# Side-chain swaps in a nanobody against a heavy-metal-associated domain-containing protein

The target was a heavy-metal-associated domain-containing protein from Desulfovibrionaceae.

Target sequence, possibly a single domain: MNLSTLMTLRDHLKIQHHVPGRIRIKFTPALLADPRAMALRDKTTDLPAFVREVRVNVFTRDIVIEYDPKAVVPEALHEALTTADQERLSELAAQFETV

Starting nanobody, numbered sequentially rather than by an antibody scheme: QVQLQESGGGLVMTGGSLRLSCAVSGRTSRINVMAWFRQAPGKEREFVSGMFWSFGDTYSADSVKDRFTISRDKTKNTVYLQMNSLKPEDTAVYYCAAGRIVFRAELIRPEKMAYWGQGTQVTVSS

This is the structural model for those sequences.
């Protein structure tokens, strides 16, 4: 599981709380049966340097991302998890890959 | 789609103060930072001070951090640069800029800013 995978699944995610350095996300129960979401059960790998930890709890349907807010702009990470604009999503994904 | 207009420049004596204003209009949802840059004759445009739009934290270049303060008036959609203890080396054209950056280190890079004002001259005399 990595950040790019979460970004592709964003239609099933809802940000519950976001403070600089920490995002809590709730995901829908339907996501647990979605073949694209099998990566959520895989170990976290290939995280950008600014991401410190990603925790997934399938029982509470929570994802918590802890990250360095002095490296990435919190608003940009928020946008990456919420935007409906596919072109913007691709731009953000490419930028996160260069870290 | 975002327009920026600076004002408040002028001539001031060493040790004096000046407040620059940047009126912001258009679709502010397209930006996540505002910054002031300056360019002295014969030099490259350099970062002065910046503000992150949603969370409101600021960052200033070391050369000005004790003397210059960036702020915003949300009711007037205006960003300010308060410049105190001005020195001759502060003489420059000051530009208001806005962008939609991803990494905080991009704040100091002029090429990452998508929108620019026309500039306002600040001249500090001895």
């Amino acid at each position: 599981m990595n950040l790019s995978t979460l970004m592709t699944l964003r239609d099933h995610l809802k940000i519950q709380h976001h403070v600089p350095g920490r995002i809590r996300i709730k995901f829908t129960p339907a996501l647990l049966a979605d073949p694209r979401a099998m990566a959520l059960r895989d170990k976290t790998t290939d995280l950008p340097a600014f991401v410190r930890e990603v925790r997934v709890n399938v029982f509470t349907r929570d994802i918590v991302i802890e990250y360095d807010p002095k490296a990435v702009v919190p608003e940009a990470l928020h946008e990456a998890l919420t935007t409906a604009d596919q072109e913007r999503l691709s731009e953000l994904a490419a930028q996160f890959e260069t870290v | 789609q975002v327009q920026l207009q600076e004002s408040g420049g002028g001539l001031v004596m060493t040790g004096g103060s000046l407040r620059l204003s940047c009126a912001v209009s258009g679709r502010t949802s397209r930006i996540n930072v505002m910054a002031w840059f300056r360019q002295a004759p014969g030099k490259e445009r350099e970062f002065v001070s910046g503000m992150f739009w949603s969370f409101g934290d600021t960052y200033s270049a070391d050369s000005v951090k004790d003397r210059f303060t960036i702020s915003r008036d949300k009711t007037k959609n205006t960003v300010y640069l308060q410049m105190n203890s001005l020195k001759p080396e502060d003489t420059a054209v000051y530009y208001c800029a806005a962008g939609r950056i991803v990494f905080r280190a991009e704040l100091i890079r002029p090429e990452k800013m998508a929108y620019w004002g026309q500039g306002t001259q600040v001249t500090v005399s001895s």

All structures and binding effects described here were computed, and none was measured.

## 1. N32Y + F103Y

The predicted effect of N32Y + F103Y was positive relative to the start, and this design became the running best. In CDR1, N32 had only grazed the target, whereas Y32 lay against target V73, E75 and A76 and hydrogen-bonded to the helical residues E79 and R88. In CDR3, Y103 kept most of the phenylalanine's hydrophobic contacts and added a hydrogen bond to the backbone of target F96. Either swap could have supplied the gain.

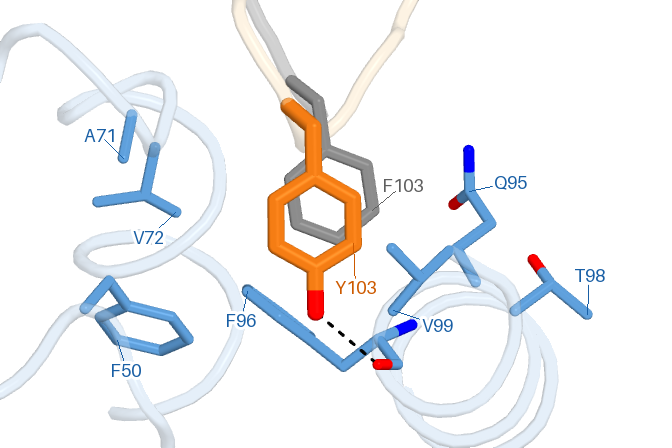
F103Y near target F50, V72, F96 and V99, with the old side chain gray, the new one orange and target residues blue. Only one of the repeated predictions is pictured each time, with dashes for its possible hydrogen bonds; some don't hold up in repeat predictions, and the text doesn't count them.

## 2. S29I + Y103F

S29I + Y103F was level with the running best by the score and was not retained. Neither residue at CDR1 position 29 made steady contact. F103 lost the bond to the target F96 backbone but still touched F50, V72, F96 and V99, suggesting that the ring mattered more than its hydroxyl.

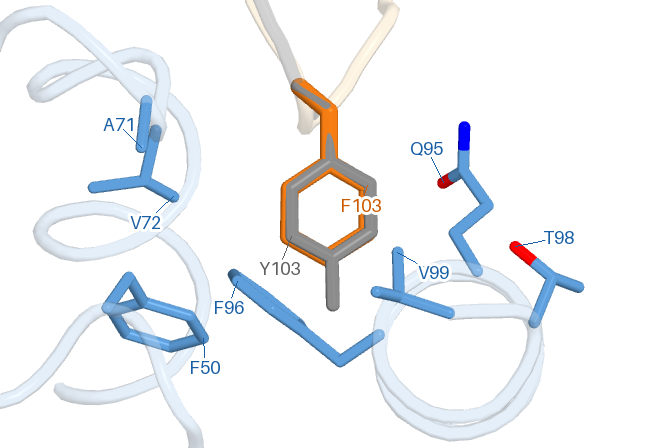
Y103F among target F50, V72, F96 and V99.

## 3. F52Y + G56Y

The CDR2 pair F52Y + G56Y was computed to be favorable, and both swaps were carried into the new running best. Y52 kept the phenylalanine's contact with target V73, reached P74 and hydrogen-bonded to the backbone of loop residue P69. Position 56 had no steady contact before or after. Elsewhere, binder Y32 traded target V73 for packing against E79 and L92, while binder V33 picked up V73. The contacts pointed to Y52, although an indirect contribution from Y56 remained possible.

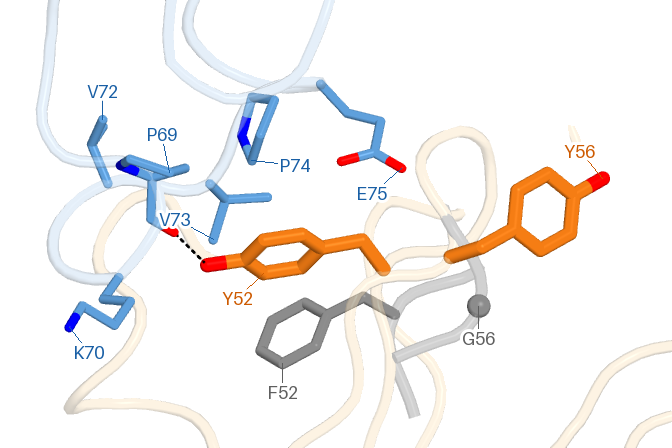
F52Y + G56Y beside target P69, V73 and P74.

## 4. Y52I + R104K

Y52I + R104K had a strongly negative predicted effect and was discarded. I52 only brushed the target, giving up the tyrosine's packing and its bond to P69. In CDR3, K104 preserved the main-chain pairing with target A71 and bonded to the backbone of P69 instead of K70. Because lysine remained well engaged, the shorter, nonpolar I52 was the likelier cause.

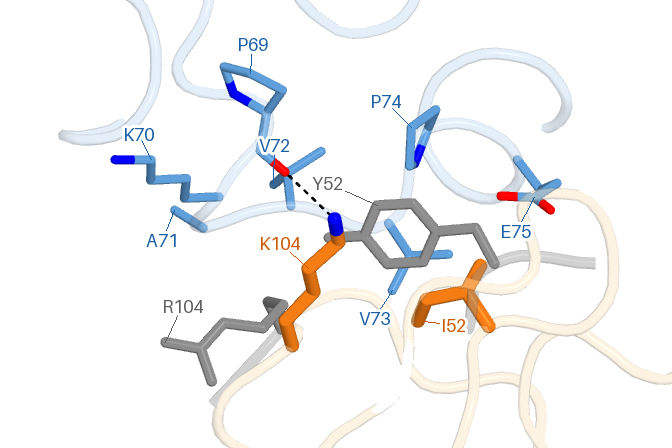
Y52I + R104K along target P69, K70, A71 and V73.

## 5. Y32F + Y59F

The predicted effect of Y32F + Y59F was neutral, leaving the running best unchanged. F32 lost the hydrogen bonds to target E79 and R88 but covered the same helical surface. In CDR2, Y59 had bonded to the target P69 backbone and rested against K70, whereas F59 made only glancing contact. Neither hydroxyl appeared essential.

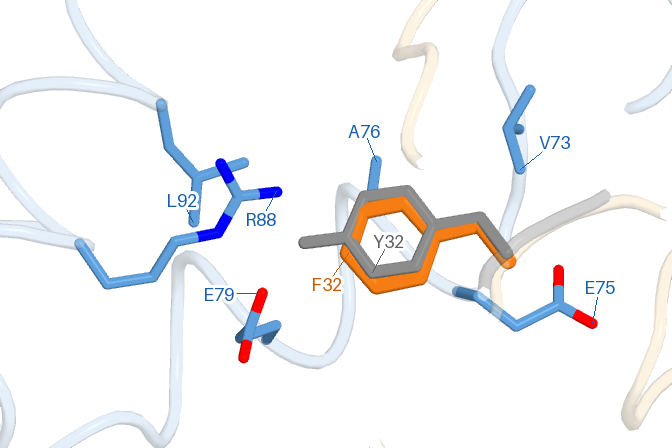
Y32F against target E75, A76, E79, R88 and L92.

## 6. Y59H + Y103S

By the score, Y59H + Y103S was inferior and was dropped. H59 lost steady contact with the target. S103 gave up the packing against target F50 and F96 and the bond to the F96 backbone. Serine was probably too small for this hydrophobic patch, though its effect was not isolated.

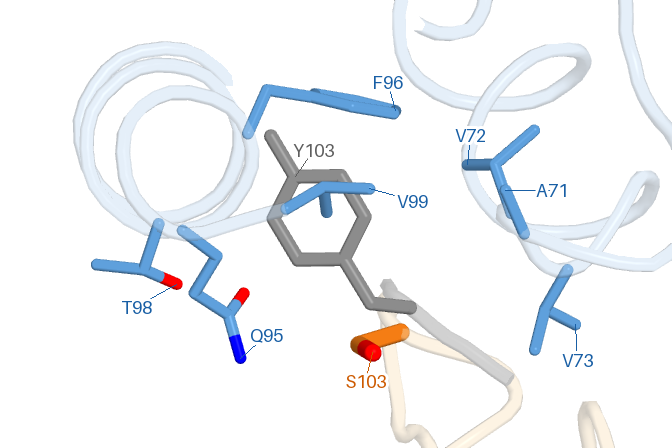
Y103S near target A71, V73, F96 and V99.

## 7. W53H + Y59I

W53H + Y59I was computed to be unfavorable and was not kept. CDR2 position 53 retained its main-chain bond to target E75, but I59 no longer held P69 or K70. Binder F55 and D57 also lost target V19 and P20, respectively. Since F59 had been tolerated with little contact, a wider disturbance of CDR2 was a plausible explanation.

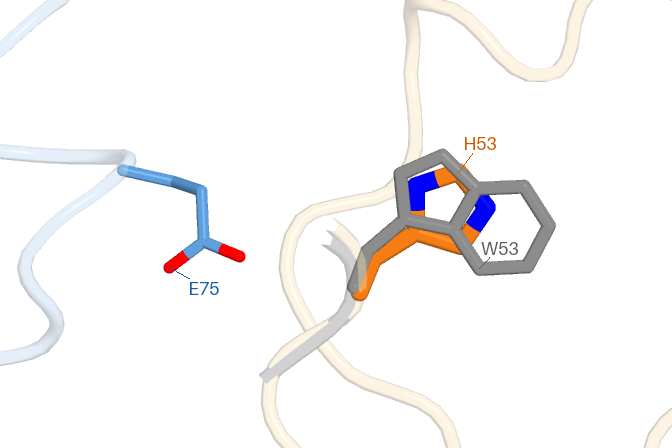
W53H beside target E75.

## 8. V33I + V102I

Introducing V33I + V102I had a negative predicted effect, so the running best stood. In CDR1, I33 touched target V73 as valine had. In CDR3, I102 kept the main-chain bond to target V73 and the contacts with Q95 and F96, but lost A76. Binder R100 also lost its bond to target Q95. One extra carbon at either site may have disturbed a close fit.

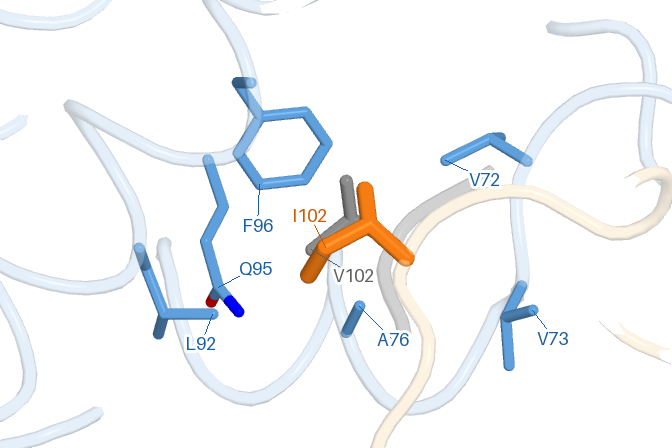
V102I among target V73, A76, Q95 and F96.

## 9. Y32N + Y52L

The design with Y32N + Y52L was inferior by the score and was set aside. N32 touched only target E75, abandoning A76, E79, R88 and L92. L52 contacted target P74 and E75 but lost V73 and the bond to P69. Both replacements probably lacked the reach of the aromatic rings.

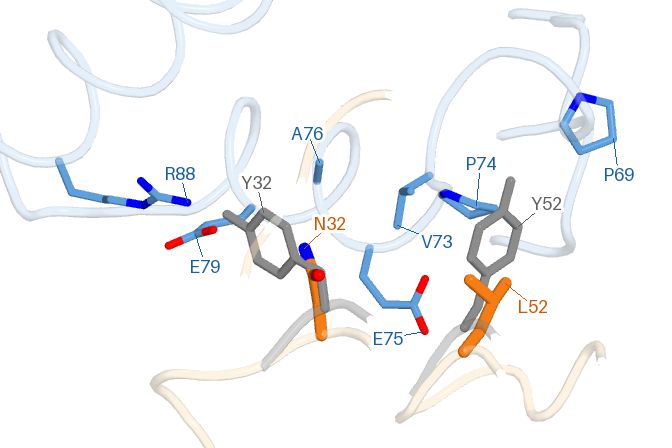
Y32N + Y52L near target P69, P74, E75 and E79.

## 10. S54F + F55Y

For the CDR2 swaps S54F + F55Y, the predicted effect was negative, and neither was kept. F54 engaged target E75 much as serine had. Y55 gained a hydrogen bond to target H18 but lost its strand neighbor V19, while binder Y59 let go of target P69 and K70. The added bulk may have shifted the loop, but the contacts gave no clear cause.

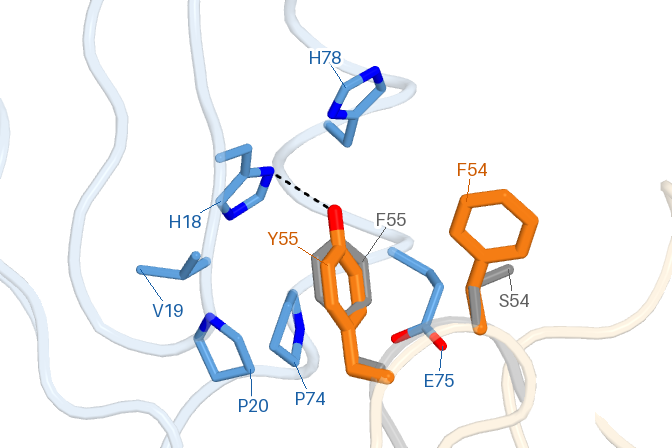
S54F + F55Y beside target H18, V19, P20 and E75.

## 11. F55R + V102W

F55R + V102W was computed to be highly unfavorable and was rejected. The complex could not be modelled reliably, so the new contacts were unknown. F55 had covered target H18, V19, P20, P74 and E75, and V102 had sat against target A76, Q95 and F96. Charge at the first site or bulk at the second could have disrupted these largely nonpolar contacts.

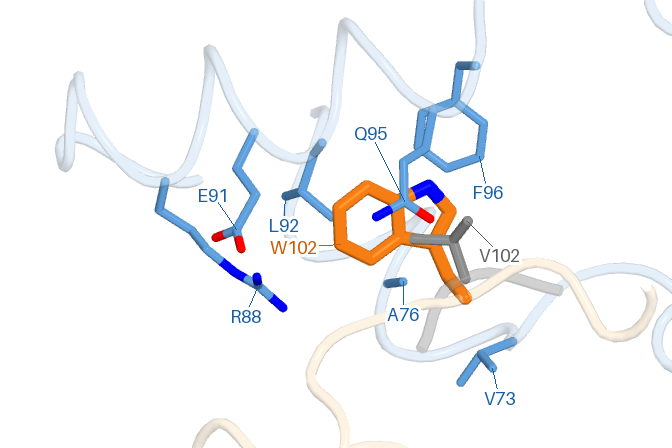
V102W with target V73, A76, Q95 and F96.

## 12. W53H + F55A

W53H + F55A proved inferior by the score and went no further. H53 lost the main-chain bond to target E75, and A55 kept none of the phenylalanine's contacts. A methyl group probably could not span the surface between target P20 and P74, although W53H had also appeared in the unfavorable design 7.

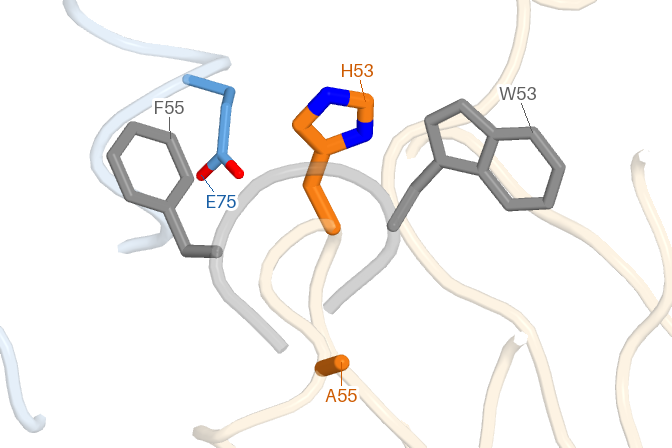
W53H + F55A near target E75, with the old binder laid onto the new pose.

## 13. Y32N + V102K

The predicted effect of Y32N + V102K was severely negative, and the running best remained. No dependable binding arrangement emerged. Asparagine removed the ring that had covered target A76, E79 and L92, while lysine introduced a charge where valine had met target A76 and F96. Y32N had accompanied a smaller loss in design 9, which cast suspicion on the lysine.

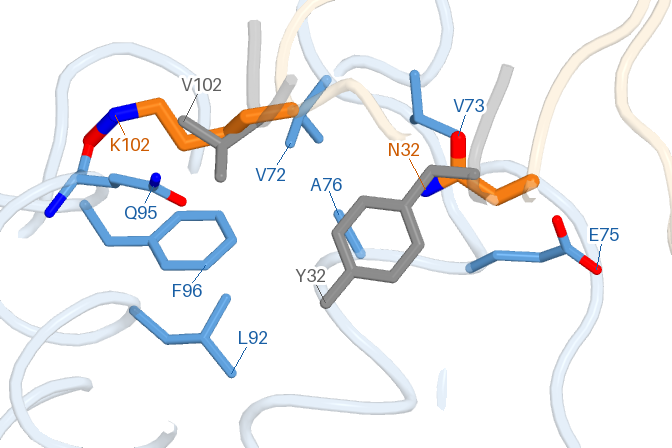
Y32N + V102K with target E75, A76, L92 and F96.

## 14. Y32M + V102W

Y32M + V102W was far inferior by the score and was discarded. M32 kept target E75, A76 and E79 but lost L92 and both hydrogen bonds. W102 retained the main-chain bond to target V73, lost Q95 and newly reached V72, L77, A80 and L92. Meanwhile, binder F55 and Y59 lost contacts, suggesting that the large indole was accommodated at the expense of the fit elsewhere.

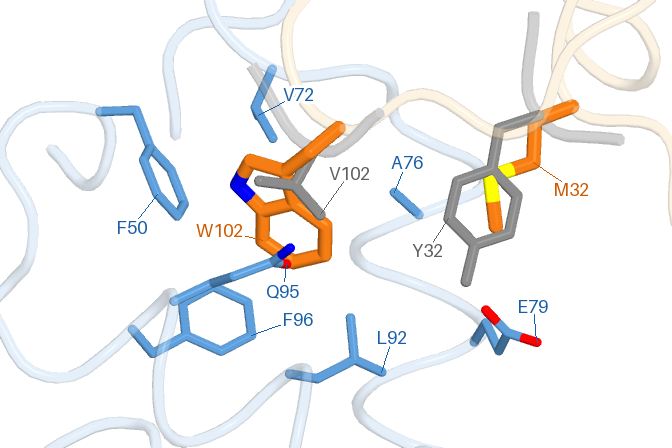
Y32M + V102W among target V72, A76, E79, L92 and F96.

## 15. Y32S + Y103F

Combining Y32S + Y103F was computed to be unfavorable, and the pair was dropped. S32 reached only target E75. F103 lost the bond to the target F96 backbone but remained well packed against F50, V72, Q95, F96 and V99. As Y103F had been tolerated in design 2, the missing ring at position 32 was the probable cause.

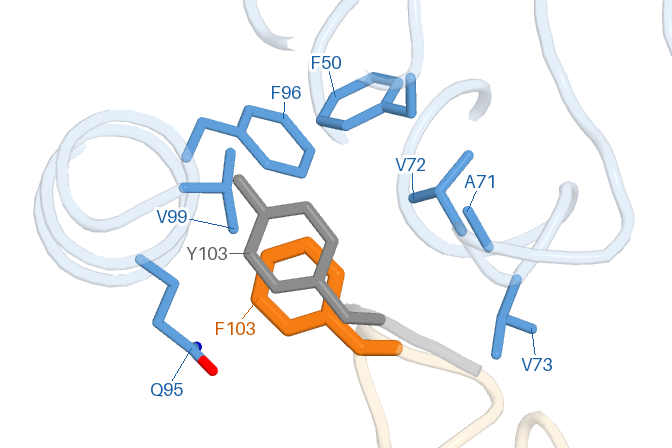
Y103F among target F50, V72, Q95, F96 and V99.

## 16. W53K + Y59D

W53K + Y59D had a negative predicted effect and was not adopted. K53 preserved the main-chain bond to target E75 without forming a salt bridge, and D59 lost hold of target P69 and K70. Binder R104 also came close to the like-charged target K70. Neither new charge found a partner, although opposite charges lay nearby.

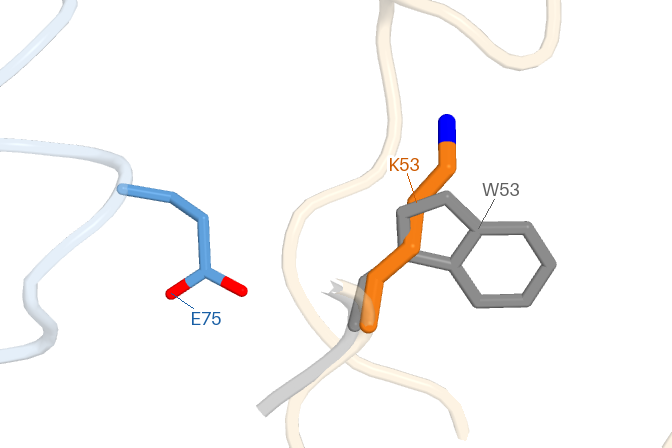
W53K beside target E75.

## 17. V33M + D57T

V33M + D57T was computed to be markedly unfavorable, leaving the running best in place. M33 lost the valine's contact with target V73, and T57 in CDR2 only skimmed target P20, against which aspartate had rested. Binder F55 and Y59 also lost some packing. These modest changes did not fully explain so large a decline.

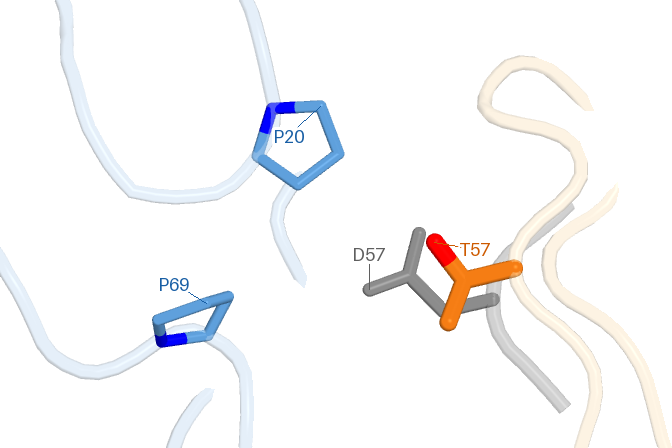
D57T near target P20 and P69.

## 18. F55Y + V102G

By the score, F55Y + V102G was greatly inferior, and it was not retained. Y55 lost target H18, V19 and its main-chain bond to E75. G102 kept the main-chain bond to target V73 and added one to Q95, but had no side chain to place against A76 and F96. Lost packing and greater CDR3 flexibility may both have contributed.

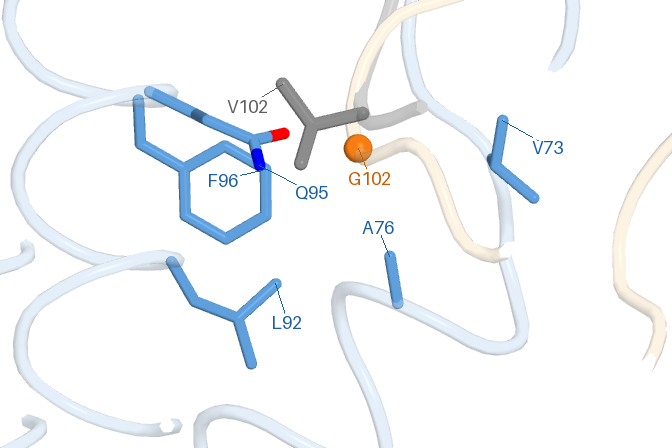
V102G among target V73, A76, Q95 and F96.

## Final design and target preferences

Design 3, carrying N32Y + F52Y + G56Y + F103Y, was the best overall. It was far superior to the start by the score, and its predicted interface was moderately confident.

Final sequence: QVQLQESGGGLVMTGGSLRLSCAVSGRTSRIYVMAWFRQAPGKEREFVSGMYWSFYDTYSADSVKDRFTISRDKTKNTVYLQMNSLKPEDTAVYYCAAGRIVYRAELIRPEKMAYWGQGTQVTVSS

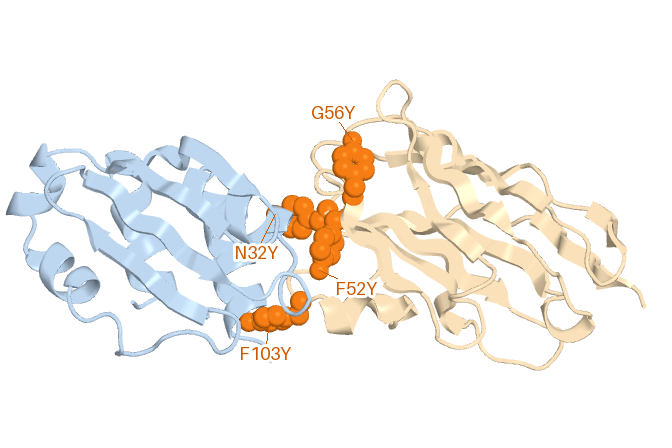
The whole final complex, with the target pale blue, the binder pale orange and side chains that differ from the start as orange spheres.

The predictions favored aromatic rings around a compact central residue, although the paired swaps left individual contributions uncertain. Tyrosine or phenylalanine suited binder position 32, over the target's helical A76, E79 and L92, and position 103, against target F50 and F96. Tyrosine was preferred at 52, where it reached the target P69 backbone, and phenylalanine at 55, between target P20 and P74. Position 59 accepted either ring, while Y56 had no evident interface role.

At the center, the predictions favored valine at binder position 102, with the main chains of V102 and R104 bonded to target V73 and A71. They also supported keeping binder V33, W53, S54 and D57. The changes to avoid were those found in the poorer designs: replacing the interface rings with small or aliphatic residues, introducing charges at 53, 55, 59 or 102, and making position 102 larger or stripping it to glycine.